# Tuning an antibody Fv against a plasmid maintenance killer protein

The target is a plasmid maintenance system killer protein from an unclassified Candidatus Hydrogenedentes organism, possibly just one domain of it.

Target sequence: MHVEFANKTLREFYEDWKKVRRKWGNVVARKYVERINIIKSVRDFEELQLLPGLGVHKLIGDRKGSWAMKLTGQHRLIFSIQQEQFEIVLVEEVSKHYDG

Starting Fv: VH: DVQLQESGPSLVKPSQTLSLTCSVTGDTSDLDFWSWIRKFPGNRLEYMGFVDHRGGIFYNPSLKSRISITRDTSKNQYYLDLNSVTTEDTATYYCANIEDGYWGQGTLVTVSA VL: DIVLTQSPATLSVTPGNSVSLSCRASQSIGIILHWYQQKSHESPRLLIKYATYTESGIPSRFSGSGSGTDFTLSINSVETEDFGMYFCQQVLRPPMTFGGGTKLEIK

The site spans a helical stretch from R30 to S41, a patch running from V42 through E47 to the L51–L54 loop, and strand residue K70 with nearby T72 and G73. Antibody residues are marked heavy or light and numbered sequentially along each chain; unmarked residues belong to the target.

Each step makes swaps in the baseline, the best design so far. The structures and binding effects are plausible, but all are computed rather than measured.

## Heavy L31F and light I31D

Heavy L31 only grazes K70, while light I31 packs against N37 and I38 and makes a backbone hydrogen bond to S41. With these swaps installed, the Fv is predicted to be an inferior binder.

It docks differently: light D31 forms salt bridges with K31 and R35 but sits near the like-charged E34, and heavy F31 finds no steady partner. Burying a charge against I38 would probably be costly, which may explain the move.

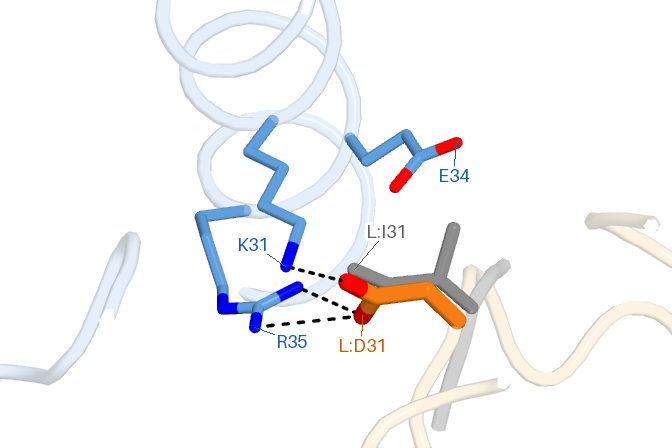
Light I31D with K31, E34 and R35, the old binder overlaid on the new pose (old side chain gray, new orange, target blue). In every panel, a dashed line is a polar contact in that particular model; the description keeps to bonds found in a majority of the models.

## Light Y50L and L92A

Light Y50 rests on E34 and I38, and light L92 on V42. This pair impairs predicted binding.

Light L50 keeps the same partners, but light A92 merely brushes L50, L51 and P52. The pose shifts, and heavy D32 replaces heavy D100 in bridging to K70. The smaller side chains may fill the interface less well.

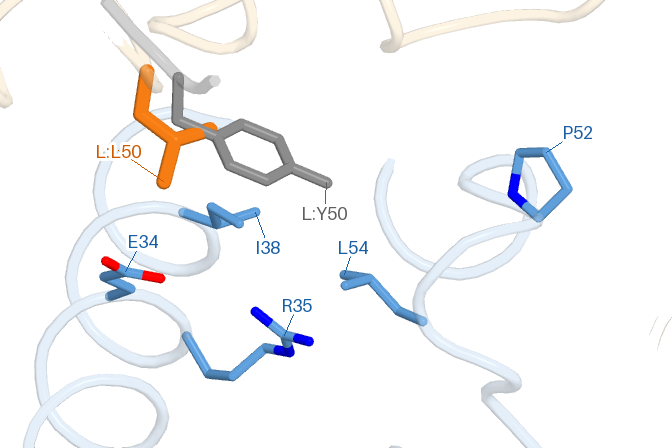
Light Y50L with E34, R35, I38, P52 and L54.

## Heavy F33M, light I31S and K49I

Heavy F33 lies against P52, light I31 contacts N37, I38 and S41, and light K49 sits near the like-charged K31. The variant's predicted affinity falls sharply.

No reliable pose emerges. Lost hydrophobic packing at light 31 could outweigh any relief of repulsion, though the effects cannot be separated.

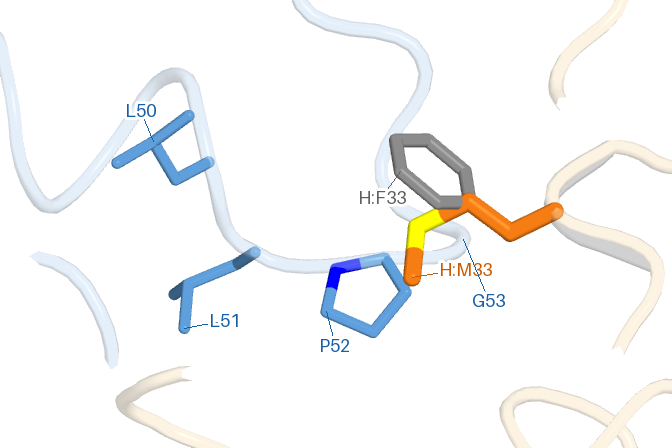
Heavy F33M with L50, L51, P52 and G53, the variant overlaid on the earlier pose.

## Heavy F33V, light Y50D and L92P

The outgoing residues cover P52 (heavy F33), E34 and I38 (light Y50), and V42 (light L92). Here's the takeaway: modelled binding deteriorates.

In a shifted pose, heavy V33 touches P52 and G53, and light P92 meets S41. Light D50 gives up the ring's packing and puts a negative charge beside E34, a likely liability.

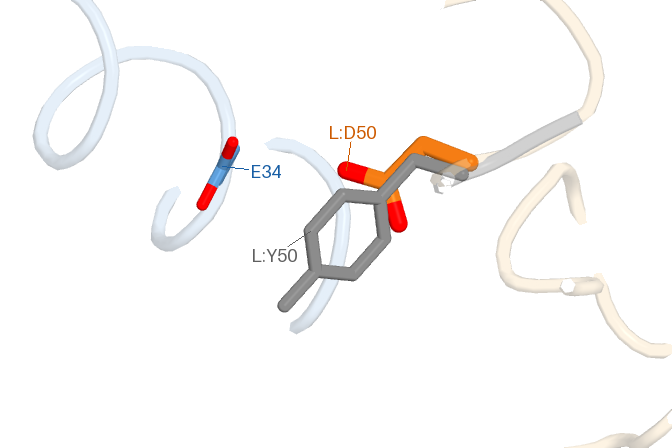
Light Y50D with E34, the old binder overlaid on the new pose.

## Heavy F33I and light T52S

Heavy F33 packs on P52, while light T52 has no steady contact. Following these swaps, the complex shows improved predicted binding.

Heavy I33 still covers P52, and light S52 stays uninvolved. Light I31 now packs against S41, and light I32 moves from S41 to L51, although the salt bridges from heavy E99 to R35 and heavy D100 to K70 disappear. The compact isoleucine may let the nonpolar surfaces settle together. Both swaps enter the baseline.

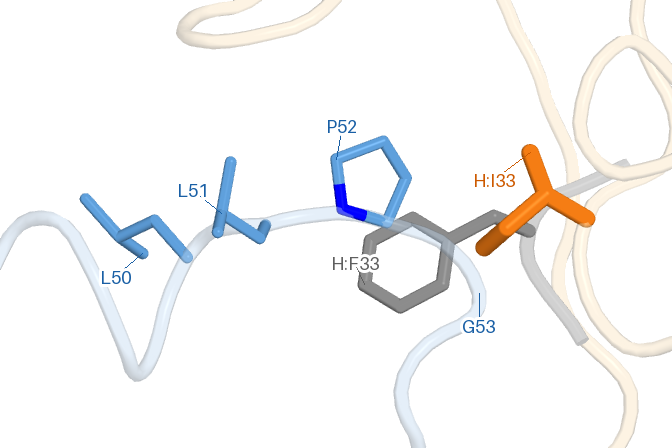
Heavy F33I with L50, L51, P52 and G53.

## Heavy D100G and light Y53F

Heavy D100 now lacks a steady partner; light Y53 packs on E34 and hydrogen-bonds to N37. With both swaps in place, the Fv is expected to be a superior binder.

Light F53 trades that bond for packing across V33, E34 and N37. Heavy G100 makes no steady contact, but heavy E99 bridges to K70, heavy D30 reaches T72 and light P94 meets P52. Broader ring contact and the removal of an idle charge may both help. Both swaps carry forward.

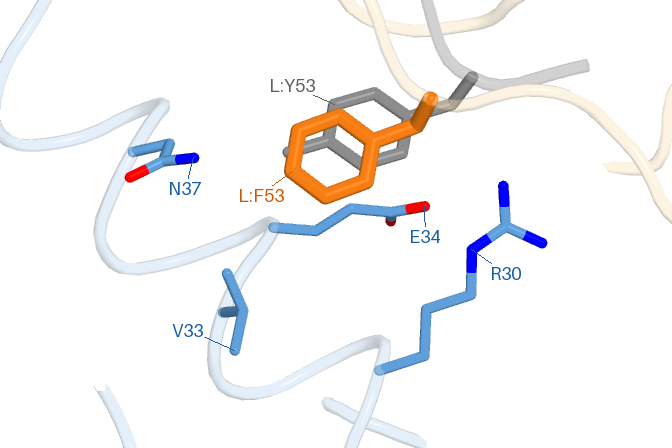
Light Y53F with R30, V33, E34 and N37.

## Light G30Y and P94L

Light G30 hardly reaches S41, and light P94 sits against P52. Together, the swaps weaken computed binding.

Light Y30 spreads over S41, V42, R43 and E47, but light L94 loses hold of P52. Heavy E99 leaves K70 for K31 and R35, close to E34, and light I31 loses its backbone bond to S41. These losses may outweigh the added surface.

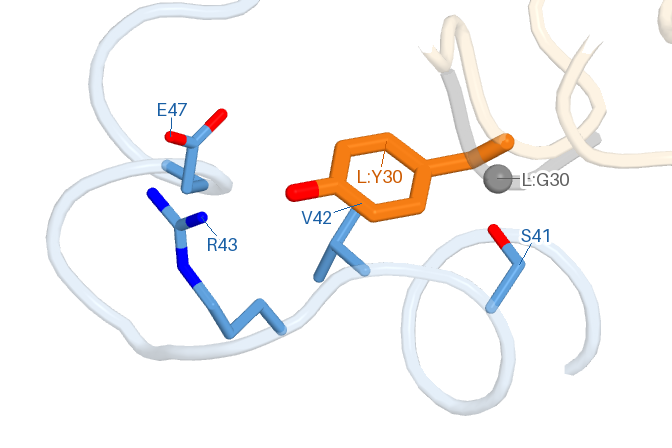
Light G30Y with S41, V42, R43 and E47.

## Light Y50F and F53D

These two rings cover the helix, light Y50 at E34 and I38, and light F53 at V33, E34 and N37. Predicted affinity drops steeply.

The complex has no dependable pose. Aspartate at light 53 is the likelier culprit, since it removes a ring and brings negative charge toward E34.

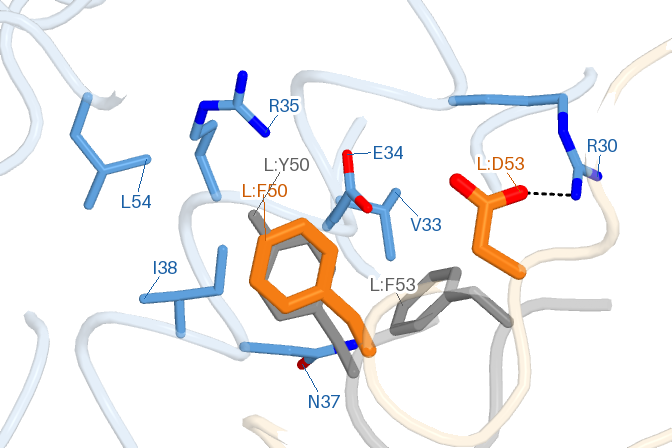
Light Y50F and F53D with R30, V33, E34, R35, N37, I38 and L54.

## Heavy D30E and I33F, light G30Y

Heavy D30 packs on T72 and makes hydrogen bonds involving the backbone at K70 and G73. Heavy I33 covers P52, and light G30 skims S41. The upshot is much poorer predicted binding.

Heavy E30 loses the G73 bond, heavy F33 touches P52 and G53, and light Y30 packs from S41 to E47, hydrogen-bonding to the latter. Heavy E99 again abandons K70, and light I31 its S41 bond. The contacts do not readily explain so large a drop.

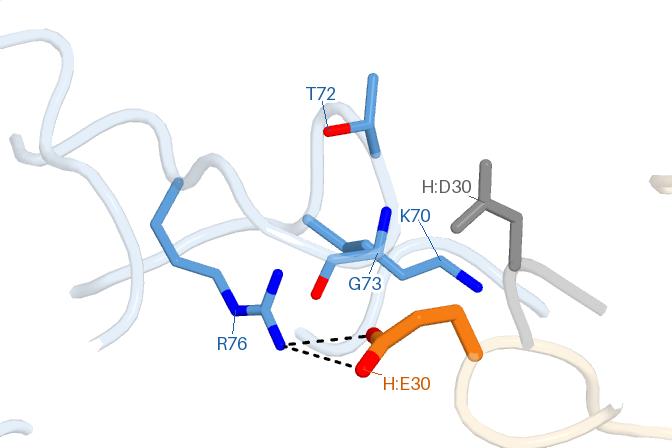
Heavy D30E with K70, T72, G73 and R76.

## Heavy E99L and light G30S

Heavy E99 forms a salt bridge with K70, while light G30 just grazes S41. After these swaps, the modelled complex shows severely impaired binding.

No convincing pose is found. The salt bridge may have been removed without enough new packing to compensate.

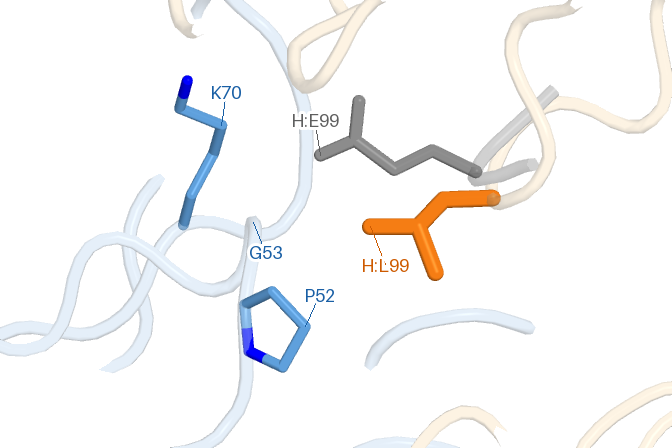
Heavy E99L with P52, G53 and K70.

## Heavy D30G, light E55R and R93N

Heavy D30 engages K70, T72 and G73. Light E55 has no steady contact, and light R93 pairs with E47 despite lying near R43. With this trio installed, the Fv is predicted to be a far inferior binder.

Its position on the target becomes uncertain, plausibly because polar anchors on both chains go at once.

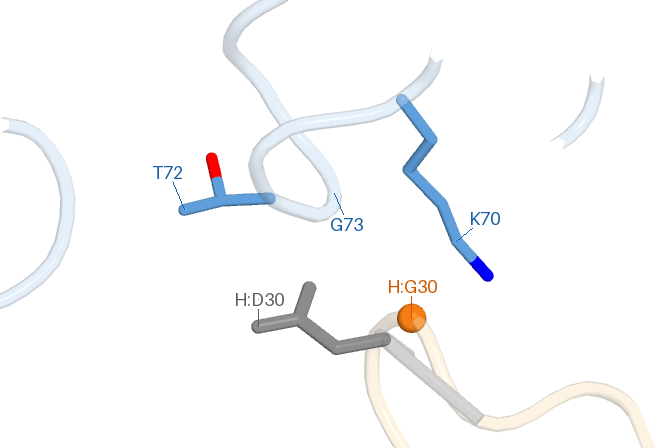
Heavy D30G with K70, T72 and G73, the variant overlaid on the earlier pose.

## Heavy I33F and light I32L

Heavy I33 rests on P52, and light I32 on I38 and L51. This pair greatly impairs predicted binding.

Both replacements keep those partners, and light L32 adds S41. However, the packing of light I31 on S41 and light L92 on L51 is lost, and heavy E99 switches from K70 to R35. The new shapes may unsettle their neighbors.

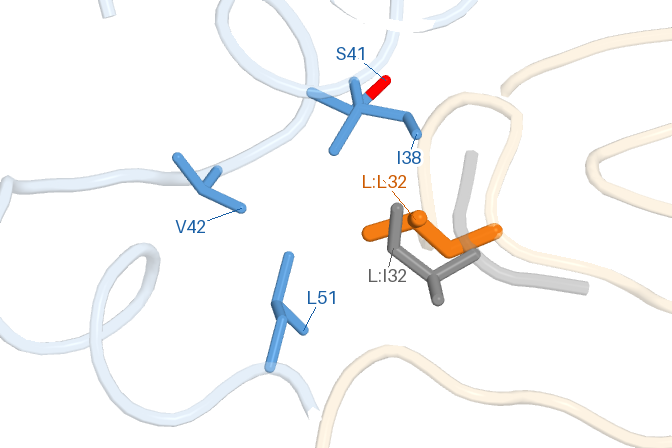
Light I32L with I38, S41, V42 and L51.

## Heavy D32E, light I31T and F53Y

Heavy D32 brushes G53 and K70. Light I31 packs along N37, I38 and S41, and light F53 along V33, E34 and N37. The variant's computed affinity decreases markedly.

No pose is trustworthy. Added polarity against the helix may be responsible, though tyrosine at light 53 was compatible with docking in earlier designs.

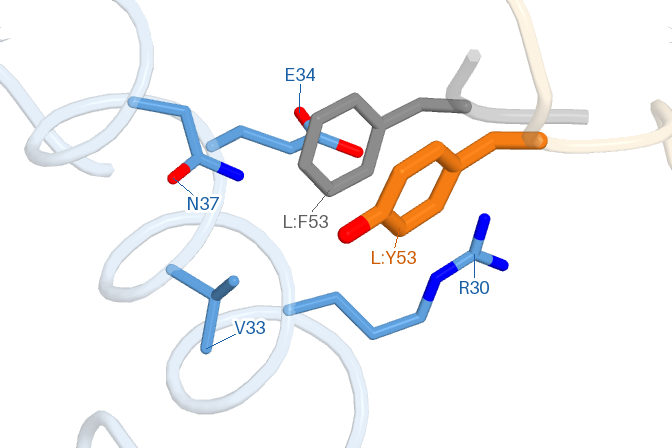
Light F53Y with R30, V33, E34 and N37.

## Heavy E99V, light G30Y and M96L

Heavy E99 bridges to K70, light G30 barely reaches S41, and light M96 packs on P52. The takeaway here: predicted binding improves.

Heavy V99 settles on G53, while light L96 only grazes P52. Light Y30 covers S41, V42, R43 and E47 and hydrogen-bonds to E47. Heavy S29 takes over the backbone bond to K70 from heavy D30, and light I31 loses its bond to S41.

Both earlier tyrosine variants displaced heavy E99 from K70, so a small neutral residue there may suit the tyrosine better, although their other swaps differed too. All three swaps join the baseline.

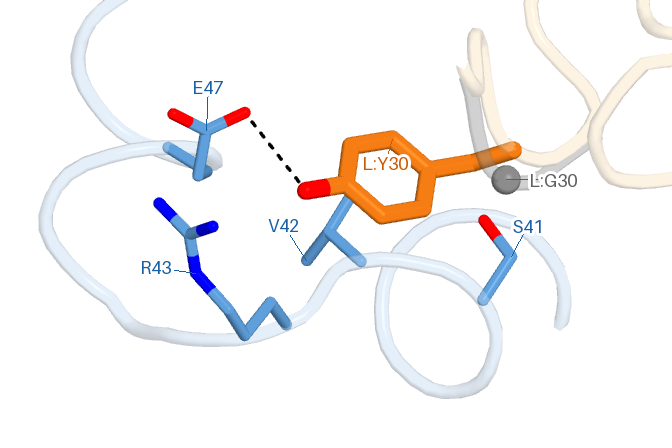
Light G30Y with S41, V42, R43 and E47.

## Heavy D30E and I33F

Heavy D30 contacts T72 and hydrogen-bonds to the G73 backbone; heavy I33 covers P52 and G53. Following these swaps, modelled binding is much weaker.

Heavy E30 keeps those contacts and adds K70, but heavy S29 loses its K70 bond. Heavy F33 no longer packs on G53, nor light L92 on L51. The bulkier ring may disturb the fit around this loop.

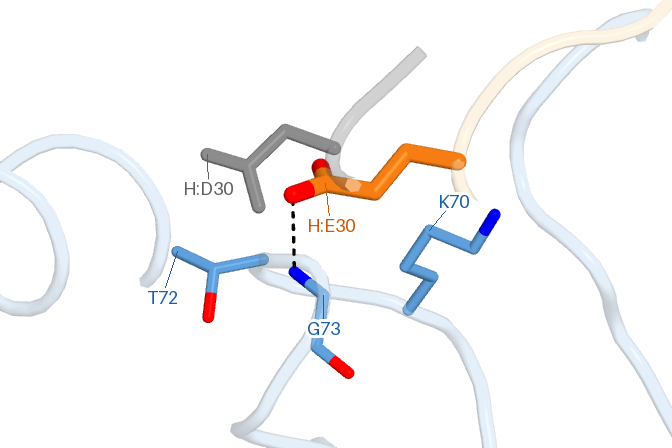
Heavy D30E with K70, T72 and G73.

## Heavy I33F and light I32L, on the updated baseline

Heavy I33 now lies on P52 and G53, with light I32 on I38 and L51. With the pair installed, the Fv is expected to be a much poorer binder.

Both positions keep their partners, and only the packing of light L92 on L51 goes, which hardly explains the drop. Every return to phenylalanine at heavy 33 has fared badly, though always alongside another swap.

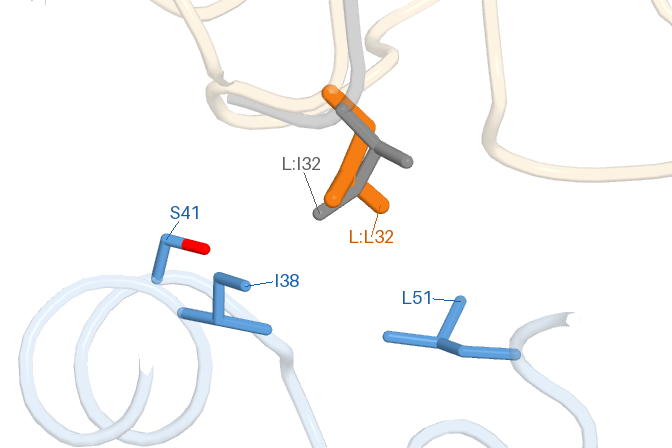
Light I32L with I38, S41 and L51.

## Light Y50L, T54Y and L92I

Light Y50 packs on E34 and I38, light T54 skims R30, and light L92 meets L51. These swaps strongly reduce predicted binding.

The Fv finds no reliable pose. As with the other replacements of light Y50, accompanying swaps blur the cause, but losing the tyrosine may contribute.

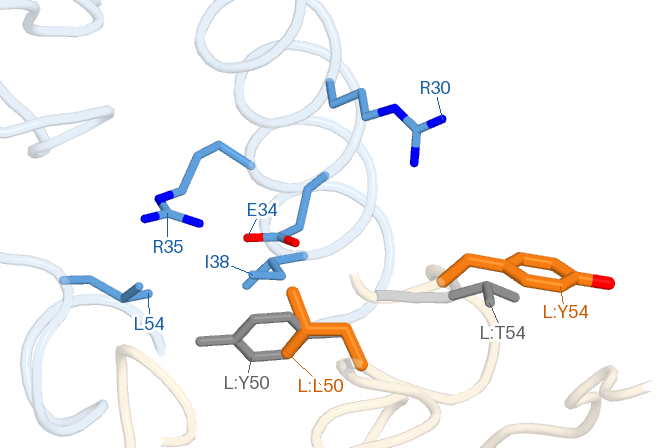
Light Y50L and T54Y with R30, E34, R35, I38 and L54, the variant overlaid on the earlier pose.

## Light Y30F and P94I

Light Y30 covers S41, V42, R43 and E47, donating a hydrogen bond to E47, and light P94 rests on P52. Predicted affinity decreases substantially.

The Fv docks differently, with light F30 on P52, G53 and L54, and light I94 brushing Y14 and N37. The hydroxyl and the rigid proline may both have helped fix its orientation.

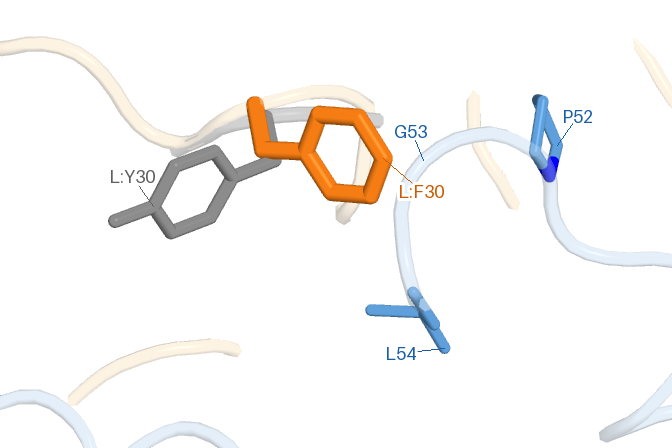
Light Y30F with P52, G53 and L54, the old binder overlaid on the new pose.

## The resulting design

The best design carries heavy F33I, E99V and D100G with light G30Y, T52S, Y53F and M96L. It is predicted to bind far better than the starting Fv, with a confidently modelled interface.

Final Fv: VH: DVQLQESGPSLVKPSQTLSLTCSVTGDTSDLDIWSWIRKFPGNRLEYMGFVDHRGGIFYNPSLKSRISITRDTSKNQYYLDLNSVTTEDTATYYCANIVGGYWGQGTLVTVSA VL: DIVLTQSPATLSVTPGNSVSLSCRASQSIYIILHWYQQKSHESPRLLIKYASFTESGIPSRFSGSGSGTDFTLSINSVETEDFGMYFCQQVLRPPLTFGGGTKLEIK

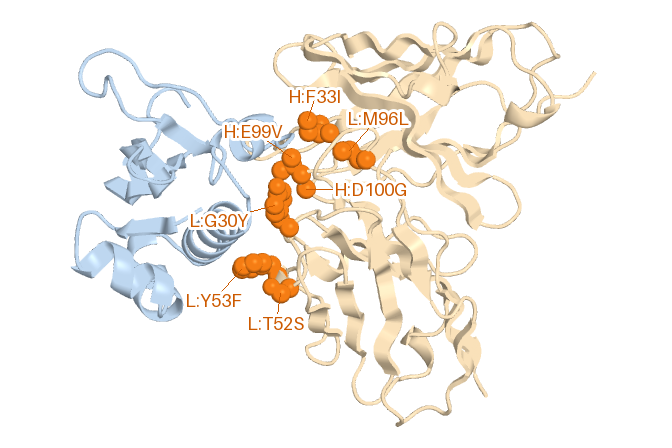
The final complex, with the target pale blue, the binder pale orange and the changed side chains as orange spheres.

## What this target wants

Because the swaps came in groups, each preference is an inference. Along the helix, the predictions favor hydrophobic and aromatic cover: isoleucines at light 31 and 32 around I38, tyrosine at light 50, and phenylalanine at light 53. At L51–G53 they favor compact nonpolar residues, namely heavy I33 and V99 and light L92 and P94.

Polar contacts secure the edges. Light R93 pairs with E47, heavy S29 and D30 hydrogen-bond at K70 and G73, and light Y30 adds both packing and a bond to E47, though it was favored only alongside heavy V99 and light L96.

The predictions argue against aspartate near E34, polar residues at light 31, phenylalanine at heavy 33 and replacing light P94. They also caution against chasing salt bridges, since the heavy chain ends up without its original ones while predicted binding improves.